Substitutions in a nanobody against a LysR family regulator

The target is a LysR family transcriptional regulator from Marinomonas hwangdonensis, possibly a single domain of it: MNLDRFDFNQLYVFYVLYEERSLKHAAERMNLSQSAISHKLSGLRKTFNDPLFERKNRQMQPTLFSEKLVIEIEPIIKQLFSFYKKINDFRTIKSA

The starting nanobody, numbered sequentially rather than by an antibody scheme, is: EVQLVESGGGLVQAGGSLRLSCVASGISLSLDDTAWYRQPPGNERDWVATITGDSTFYADSVKGRFTVSRDNAKNTLYLQMNSLEPEDTATYYCWDELNEIWGQGTLVTVSS

All structures here are computer models, and all binding effects are predicted from them, not measured.

The first candidate carries L98N, in the binder's CDR3, where Leu98 rests against Gln34 on a target helix. This variant is predicted to bind less strongly than the starting design. It has no reliable modelled pose, but a plausible reason is that the small polar amide cannot replace leucine's nonpolar surface.

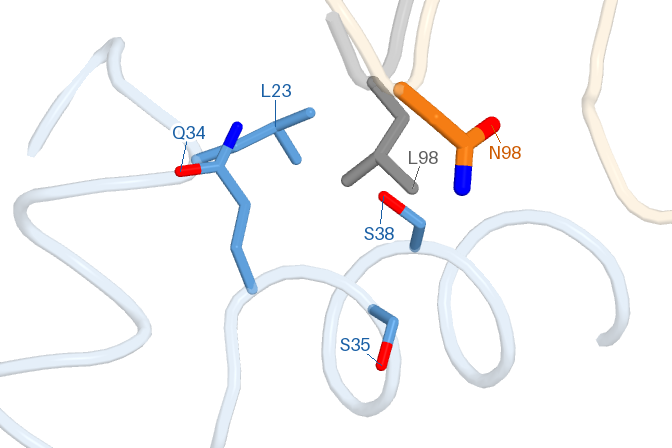
L98N near target Leu23, Gln34, Ser35 and Ser38, with the old side chain gray, the new one orange and the target's residues blue. In every panel, a dashed line is a polar contact in that particular model; some don't hold up in repeat predictions, and the text doesn't count them.

The next candidate pairs E97M with L98M. The binder's Glu97 forms a salt bridge with target Arg45, beside the Leu98 contact with target Gln34. The variant is expected to bind far less tightly than the parent sequence, the best design so far. No dependable pose emerges. Methionine cannot supply a negative charge to Arg45, which may be the cost, although the two substitutions cannot be separated.

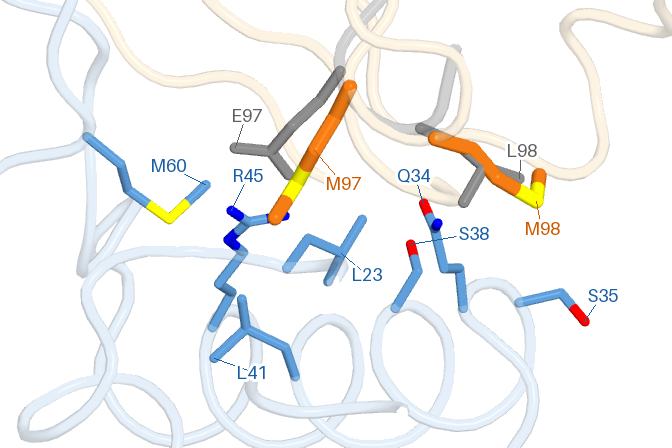
E97M and L98M, with target residues including Gln34 and Arg45.

S55K and E100Y come next. In CDR2, Ser55 only grazes target Lys46, while in CDR3, Glu100 forms a salt bridge with Arg55 on a target strand. With both substitutions, engagement is predicted to be severely impaired. The model cannot place this binder with confidence. Adding a positive charge and removing a negative one may suit this basic surface poorly, but either change could be responsible.

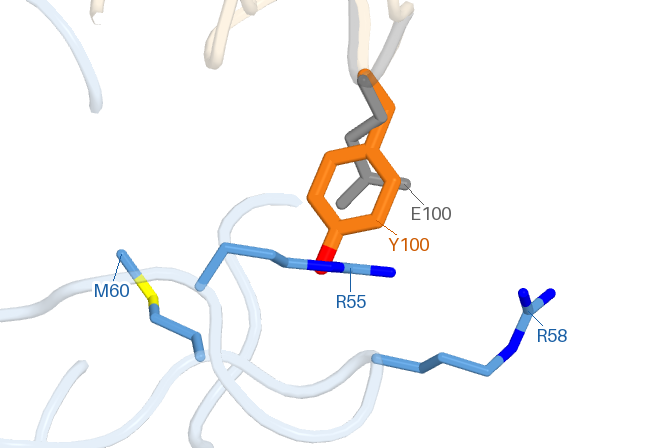
E100Y near target Arg55, Arg58 and Met60, with the variant laid onto the earlier design's pose.

Another candidate combines S55F and F57M in CDR2. Ser55 has just its glancing contact with target Lys46, and Phe57 lies against target Arg45, Asn49 and Asp50. In silico, affinity improves over the parent sequence. The binder's Phe55 now covers target Lys46 and Asn49, while Met57 keeps the old contacts and reaches target Pro51. Flexible methionine may fit better where the target's helix gives way to a loop, though the gain belongs to the pair. Both substitutions are carried forward.

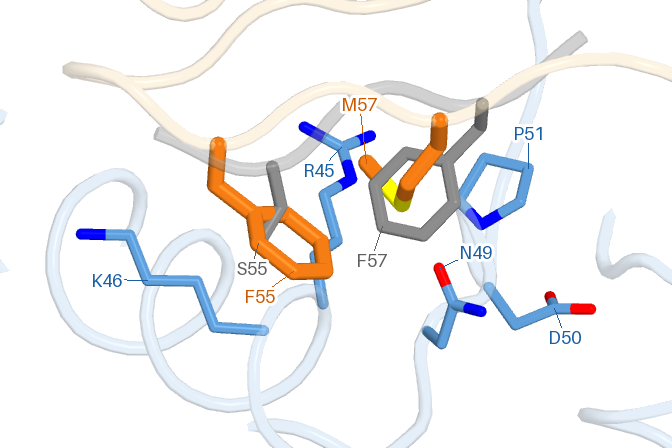
S55F and F57M, with target Arg45, Lys46, Asn49, Asp50 and Pro51.

Consider D33E with F55Y. Asp33, in CDR1, makes a hydrogen bond to target Ser42 and a salt bridge to target Arg45, and Phe55 leans on target Lys46 and Asn49. The pair is predicted to hurt binding. Glu33 keeps its predecessor's bonds and also lies along Arg45, while Tyr55 stays on Lys46 and hydrogen-bonds to Asn49. Elsewhere, binder Asp46 gains a salt bridge to target Lys56, and binder Thr52 loses its hydrogen bond to target Ser42. The larger side chains may shift the fit, but the contacts give no clear explanation.

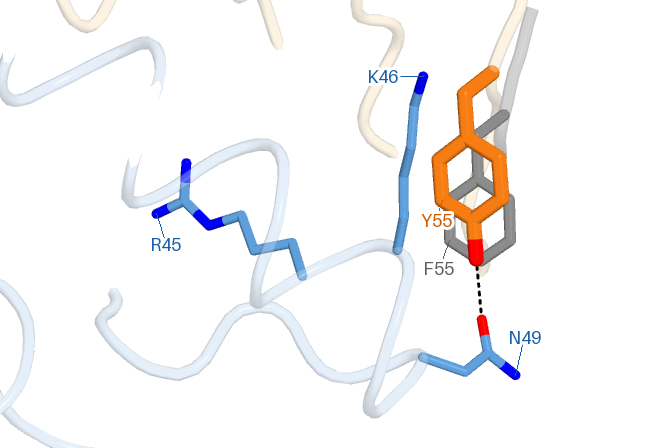
F55Y beside target Arg45, Lys46 and Asn49.

M57F, on its own, replaces the methionine that touches target Arg45, Asn49, Asp50 and Pro51. This variant is predicted to bind much less strongly, and it has no trustworthy pose. Since it amounts to the starting design plus S55F, it suggests that the earlier gain depends on Met57. Two rigid rings so close together in CDR2 may be hard to accommodate.

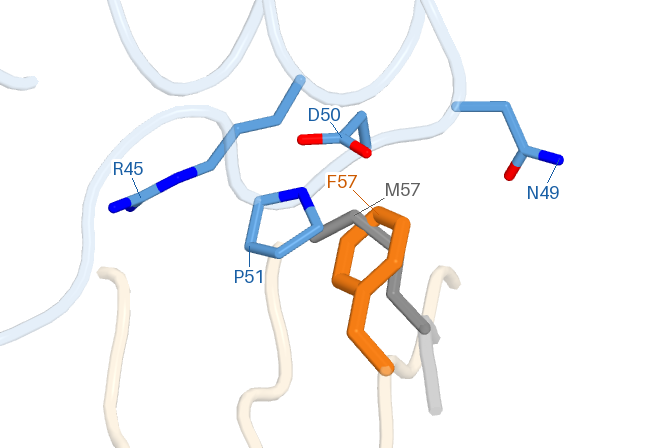
M57F with target Arg45, Asn49, Asp50 and Pro51.

E100G removes the binder side chain that forms a salt bridge with target Arg55. The variant is expected to bind about as well as the parent sequence. Gly100 makes no lasting contact with the target, so the glutamate's bridge seems to add little, perhaps because its attraction barely repays the cost of ordering a long side chain and displacing water. The parent sequence keeps Glu100.

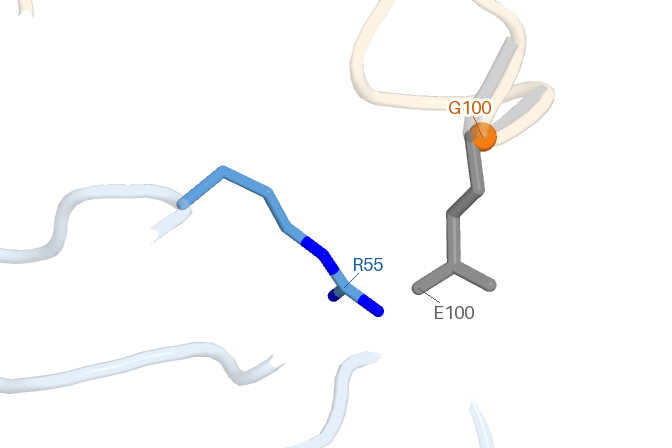
E100G beside target Arg55.

The following candidate joins M57F to W95F. Met57 sits on target Arg45 and the Asn49 to Pro51 loop, and Trp95, in CDR3, lies against target Arg55. With these substitutions, engagement is predicted to be impaired. Both phenylalanines keep their predecessors' partners, and binder Glu44 and Asp46 gain polar contacts with target Asn57 and Lys56, respectively. However, binder Thr52 loses its bond to target Ser42, and binder Phe55 leaves target Asn49. CDR2 may be seated less well, and the effect of W95F alone remains unknown.

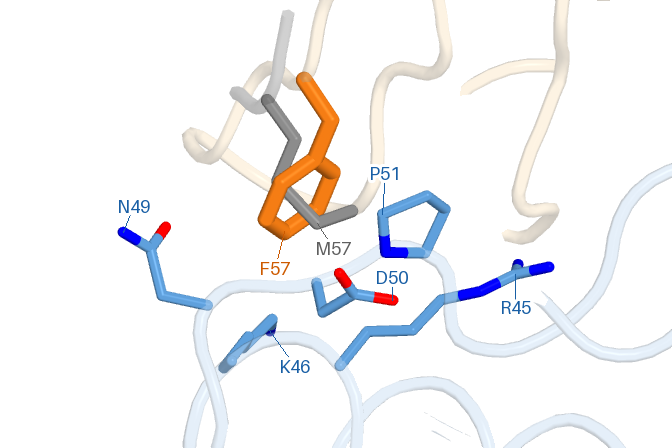
M57F with target Arg45, Lys46, Asn49, Asp50 and Pro51.

E100D shortens the binder's salt-bridge partner for target Arg55 by one methylene group. In silico, affinity rises above that of the parent sequence. Asp100 keeps the bridge and also nestles against the arginine. Nearby, binder Trp95 reaches target Met60, and binder Glu97 reaches target Leu23 and Met60. The shorter acid may let CDR3 settle closer to the target, which would explain why it helps when glutamate does no better than glycine. E100D joins the parent sequence.

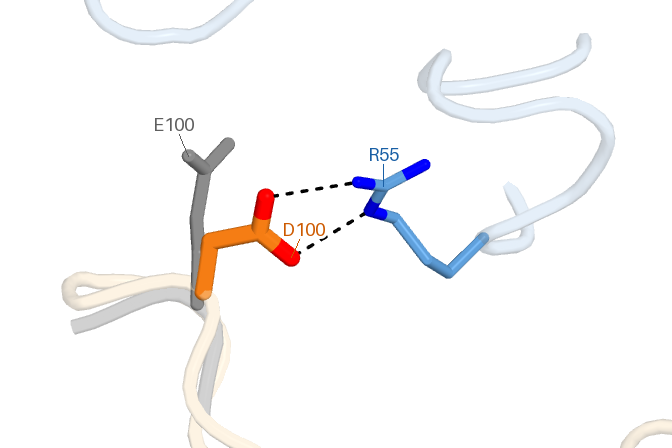
E100D beside target Arg55.

Now take M57F in this background, where Met57 again contacts target Arg45, Asn49, Asp50 and Pro51. The substitution is predicted to hurt binding badly. Phe57 touches the same residues, but other binder side chains lose close packing: Phe55 on target Asn49, Trp95 on target Met60 and Asp100 on target Arg55. The rigid ring may keep its own contacts at the expense of the wider fit.

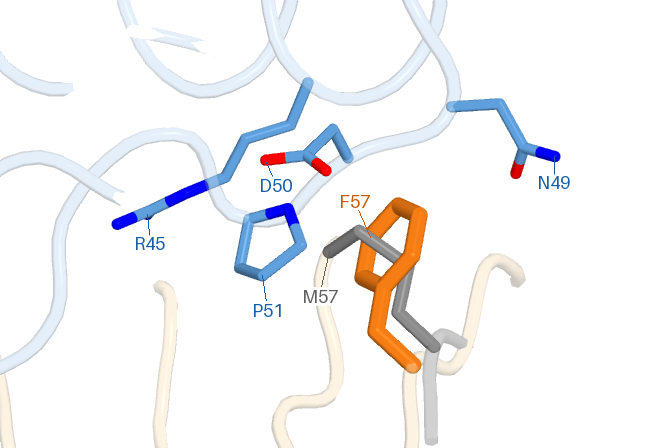
M57F among target Arg45, Asn49, Asp50 and Pro51.

L98Y puts an aromatic ring where the binder's leucine meets target Gln34. This variant is predicted to bind less strongly. Tyr98 touches target Gln34 and Ser35 and adds a backbone hydrogen bond with Gln34, but binder Trp95 loses target Met60. The bulkier residue may pull CDR3 out of position. With the asparagine result, this suggests that the site prefers a medium-sized nonpolar side chain.

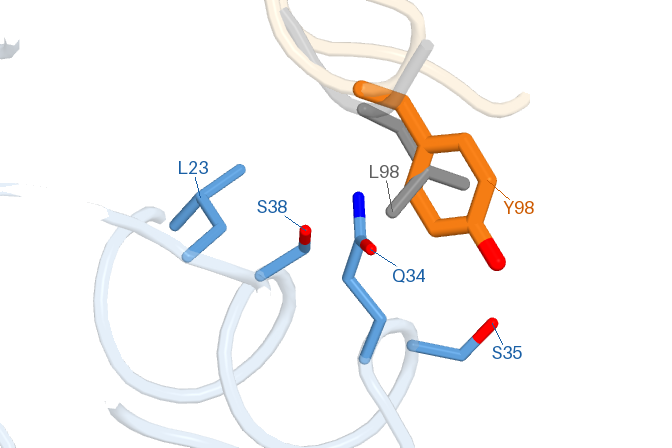
L98Y near target Leu23, Gln34, Ser35 and Ser38.

D100Q exchanges the aspartate, which lies against target Arg55 and forms a salt bridge with it, for a longer, neutral amide. The variant is expected to bind far less tightly than the parent sequence. Gln100 offers Arg55 only a hydrogen bond. Binder Asp33 gains packing against target Ser42, but the contacts of binder Trp95 and Glu97 with target Met60, and of Glu97 with target Leu23, disappear. Losing both the charge and the close CDR3 fit probably contributes.

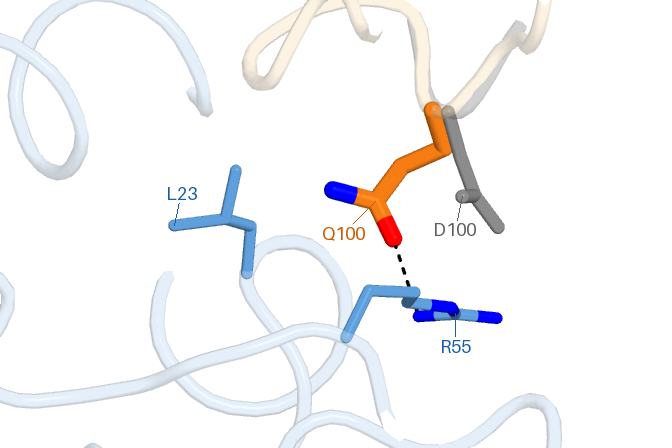
D100Q with target Leu23 and Arg55.

T52S and F55L both trim CDR2. Thr52 hydrogen-bonds to target Ser42 and touches target Lys46, while Phe55 rests on target Lys46 and Asn49. If the binder takes on both, its engagement is predicted to be enhanced. Ser52 only brushes Ser42, and Leu55 lies against target Arg45 instead. The contacts alone do not explain the gain, though smaller side chains may let the loop sit more comfortably against the helix. Neither substitution is tested alone, and both are carried forward.

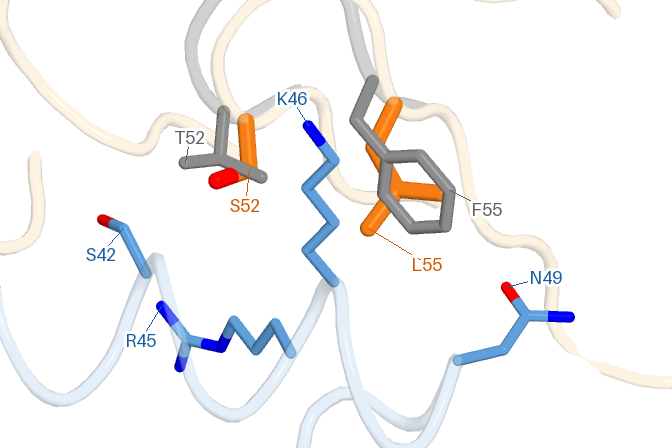
T52S and F55L, with target Ser42, Arg45, Lys46 and Asn49.

The next candidate carries D33K and M57F. Asp33 bonds to target Ser42 and Arg45, and Met57 now touches target Arg45, Asp50 and Pro51. In silico, affinity falls far below that of the parent sequence. No convincing pose is found. Lysine would put a positive charge beside Arg45, where repulsion is expected, but M57F has been costly alone, so the charge reversal cannot take all the blame.

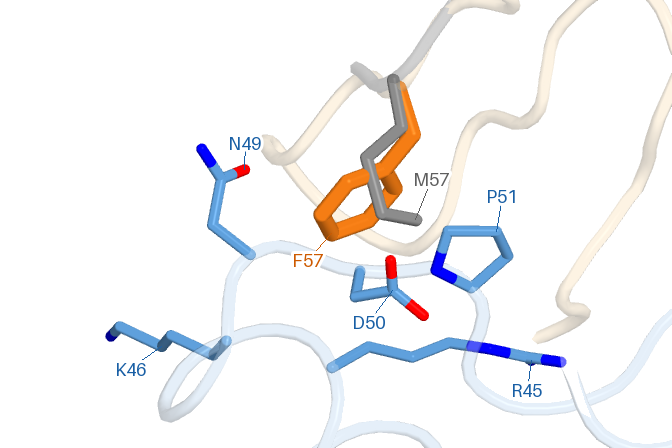
M57F near target Arg45, Lys46, Asn49, Asp50 and Pro51, with the variant laid onto the earlier design's pose.

Consider D100E, which lengthens the acid held against target Arg55 while keeping its charge. It is predicted to hurt binding. Glu100 retains the salt bridge without the close packing, binder Trp95 loses target Met60, and binder Glu97 loses target Leu23 and Met60. These are the contacts that arrive with E100D, which supports the inference that length matters here as well as charge.

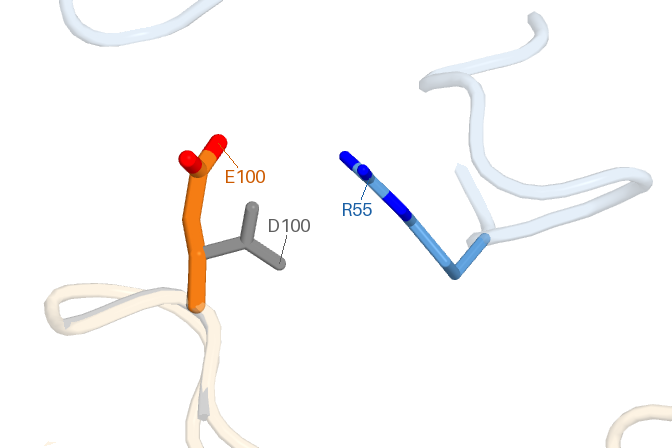
D100E beside target Arg55.

L98D and D100G alter CDR3 together. Leu98 lies on target Gln34 and Ser35, and Asp100 pairs with target Arg55. This variant is predicted to bind much less strongly. The model settles on no reliable pose. Trading a nonpolar contact for a charge while removing the short acid may leave the loop poorly anchored, although the share of each substitution is unknown.

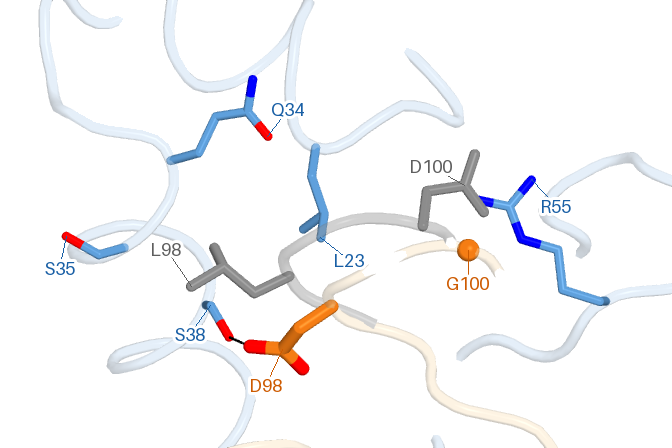
L98D and D100G, with target Leu23, Gln34, Ser35, Ser38 and Arg55.

S52L comes with L98I. Ser52 makes only slight contact with target Ser42, and Leu98 covers target Gln34 and Ser35. The variant is expected to bind far less tightly than the parent sequence. Leu52 presses on target Arg45 and Lys46, while binder Leu55 and Met57 both lose Arg45. Ile98 shifts to target Ser35 and Ser38, and binder Glu97 gives up target Leu23 while gaining a hydrogen bond to Ser38. Binder Asp46 also gains a salt bridge to target Lys56. Leu52 may crowd out its neighbors, but isoleucine's different branching could matter too.

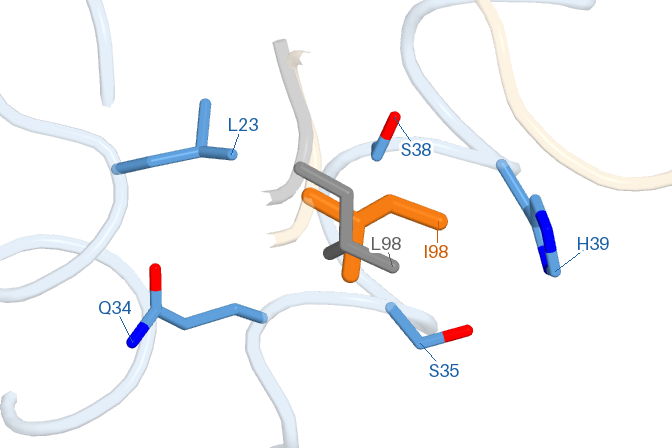
L98I near target Leu23, Gln34, Ser35, Ser38 and His39.

D100I places a branched hydrocarbon where the binder's aspartate pairs with target Arg55. With this substitution, engagement is predicted to be impaired. Ile100 scarcely reaches the arginine, and packing is lost between binder Trp47 and target Glu54, binder Trp95 and target Met60, and binder Glu97 and target Leu23. A nonpolar group apparently cannot stand in for the short acid, though the contacts do not explain why glutamine fares worse still.

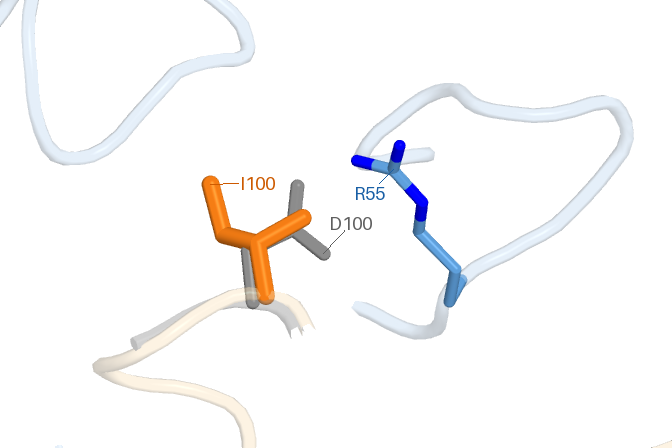
D100I beside target Arg55.

The best design overall carries T52S, S55L, F57M and E100D relative to the start. It has a confidently modelled interface and is predicted to bind far better than the starting nanobody.

Its sequence is: EVQLVESGGGLVQAGGSLRLSCVASGISLSLDDTAWYRQPPGNERDWVATISGDLTMYADSVKGRFTVSRDNAKNTLYLQMNSLEPEDTATYYCWDELNDIWGQGTLVTVSS

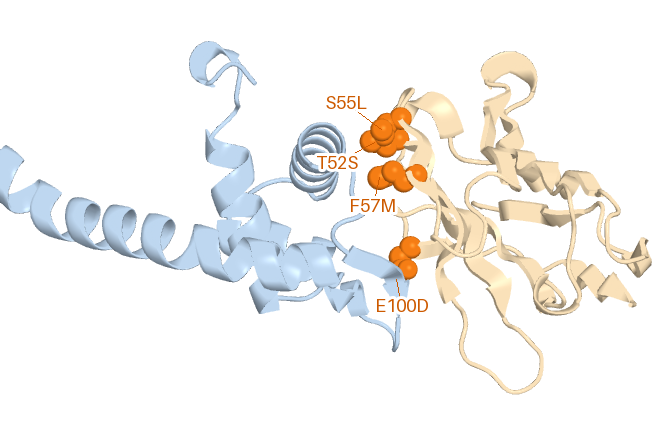
The whole final complex, with the target pale blue, the binder pale orange and the side chains that differ from the start as orange spheres.

The predictions favor a binder that surrounds the target's Arg45 and Arg55 with acids and nonpolar surface. At Arg45, binder Asp33 and Glu97 supply salt bridges, with Asp33 also bonding to target Ser42, though neither acid is changed in isolation. Binder Leu55 and Met57 lie against the same arginine, and flexible methionine, which extends to target Asp50 and Pro51, is consistently preferred to phenylalanine. A small Ser52 appears to suit this arrangement.

At target Arg55, the predictions favor the short acid Asp100, alongside the binder's aromatic Tyr37, Trp95 and Trp102, with Tyr37 also bonding to the arginine's backbone. Leucine is preferred at binder position 98, against target Gln34 and Ser35. In the framework, Trp47 rests on target Pro51 and Glu54, and Glu44 pairs with target Lys56, but both are untested.

The predictions argue against phenylalanine at binder position 57, asparagine or tyrosine at 98, and longer or uncharged replacements for Asp100. More tentatively, since these come only in pairs, they disfavor lysine at 33 or 55, loss of the acid at 97 and a bulky residue at 52. Throughout, an added contact is no guarantee of better predicted binding, especially when contacts elsewhere are lost.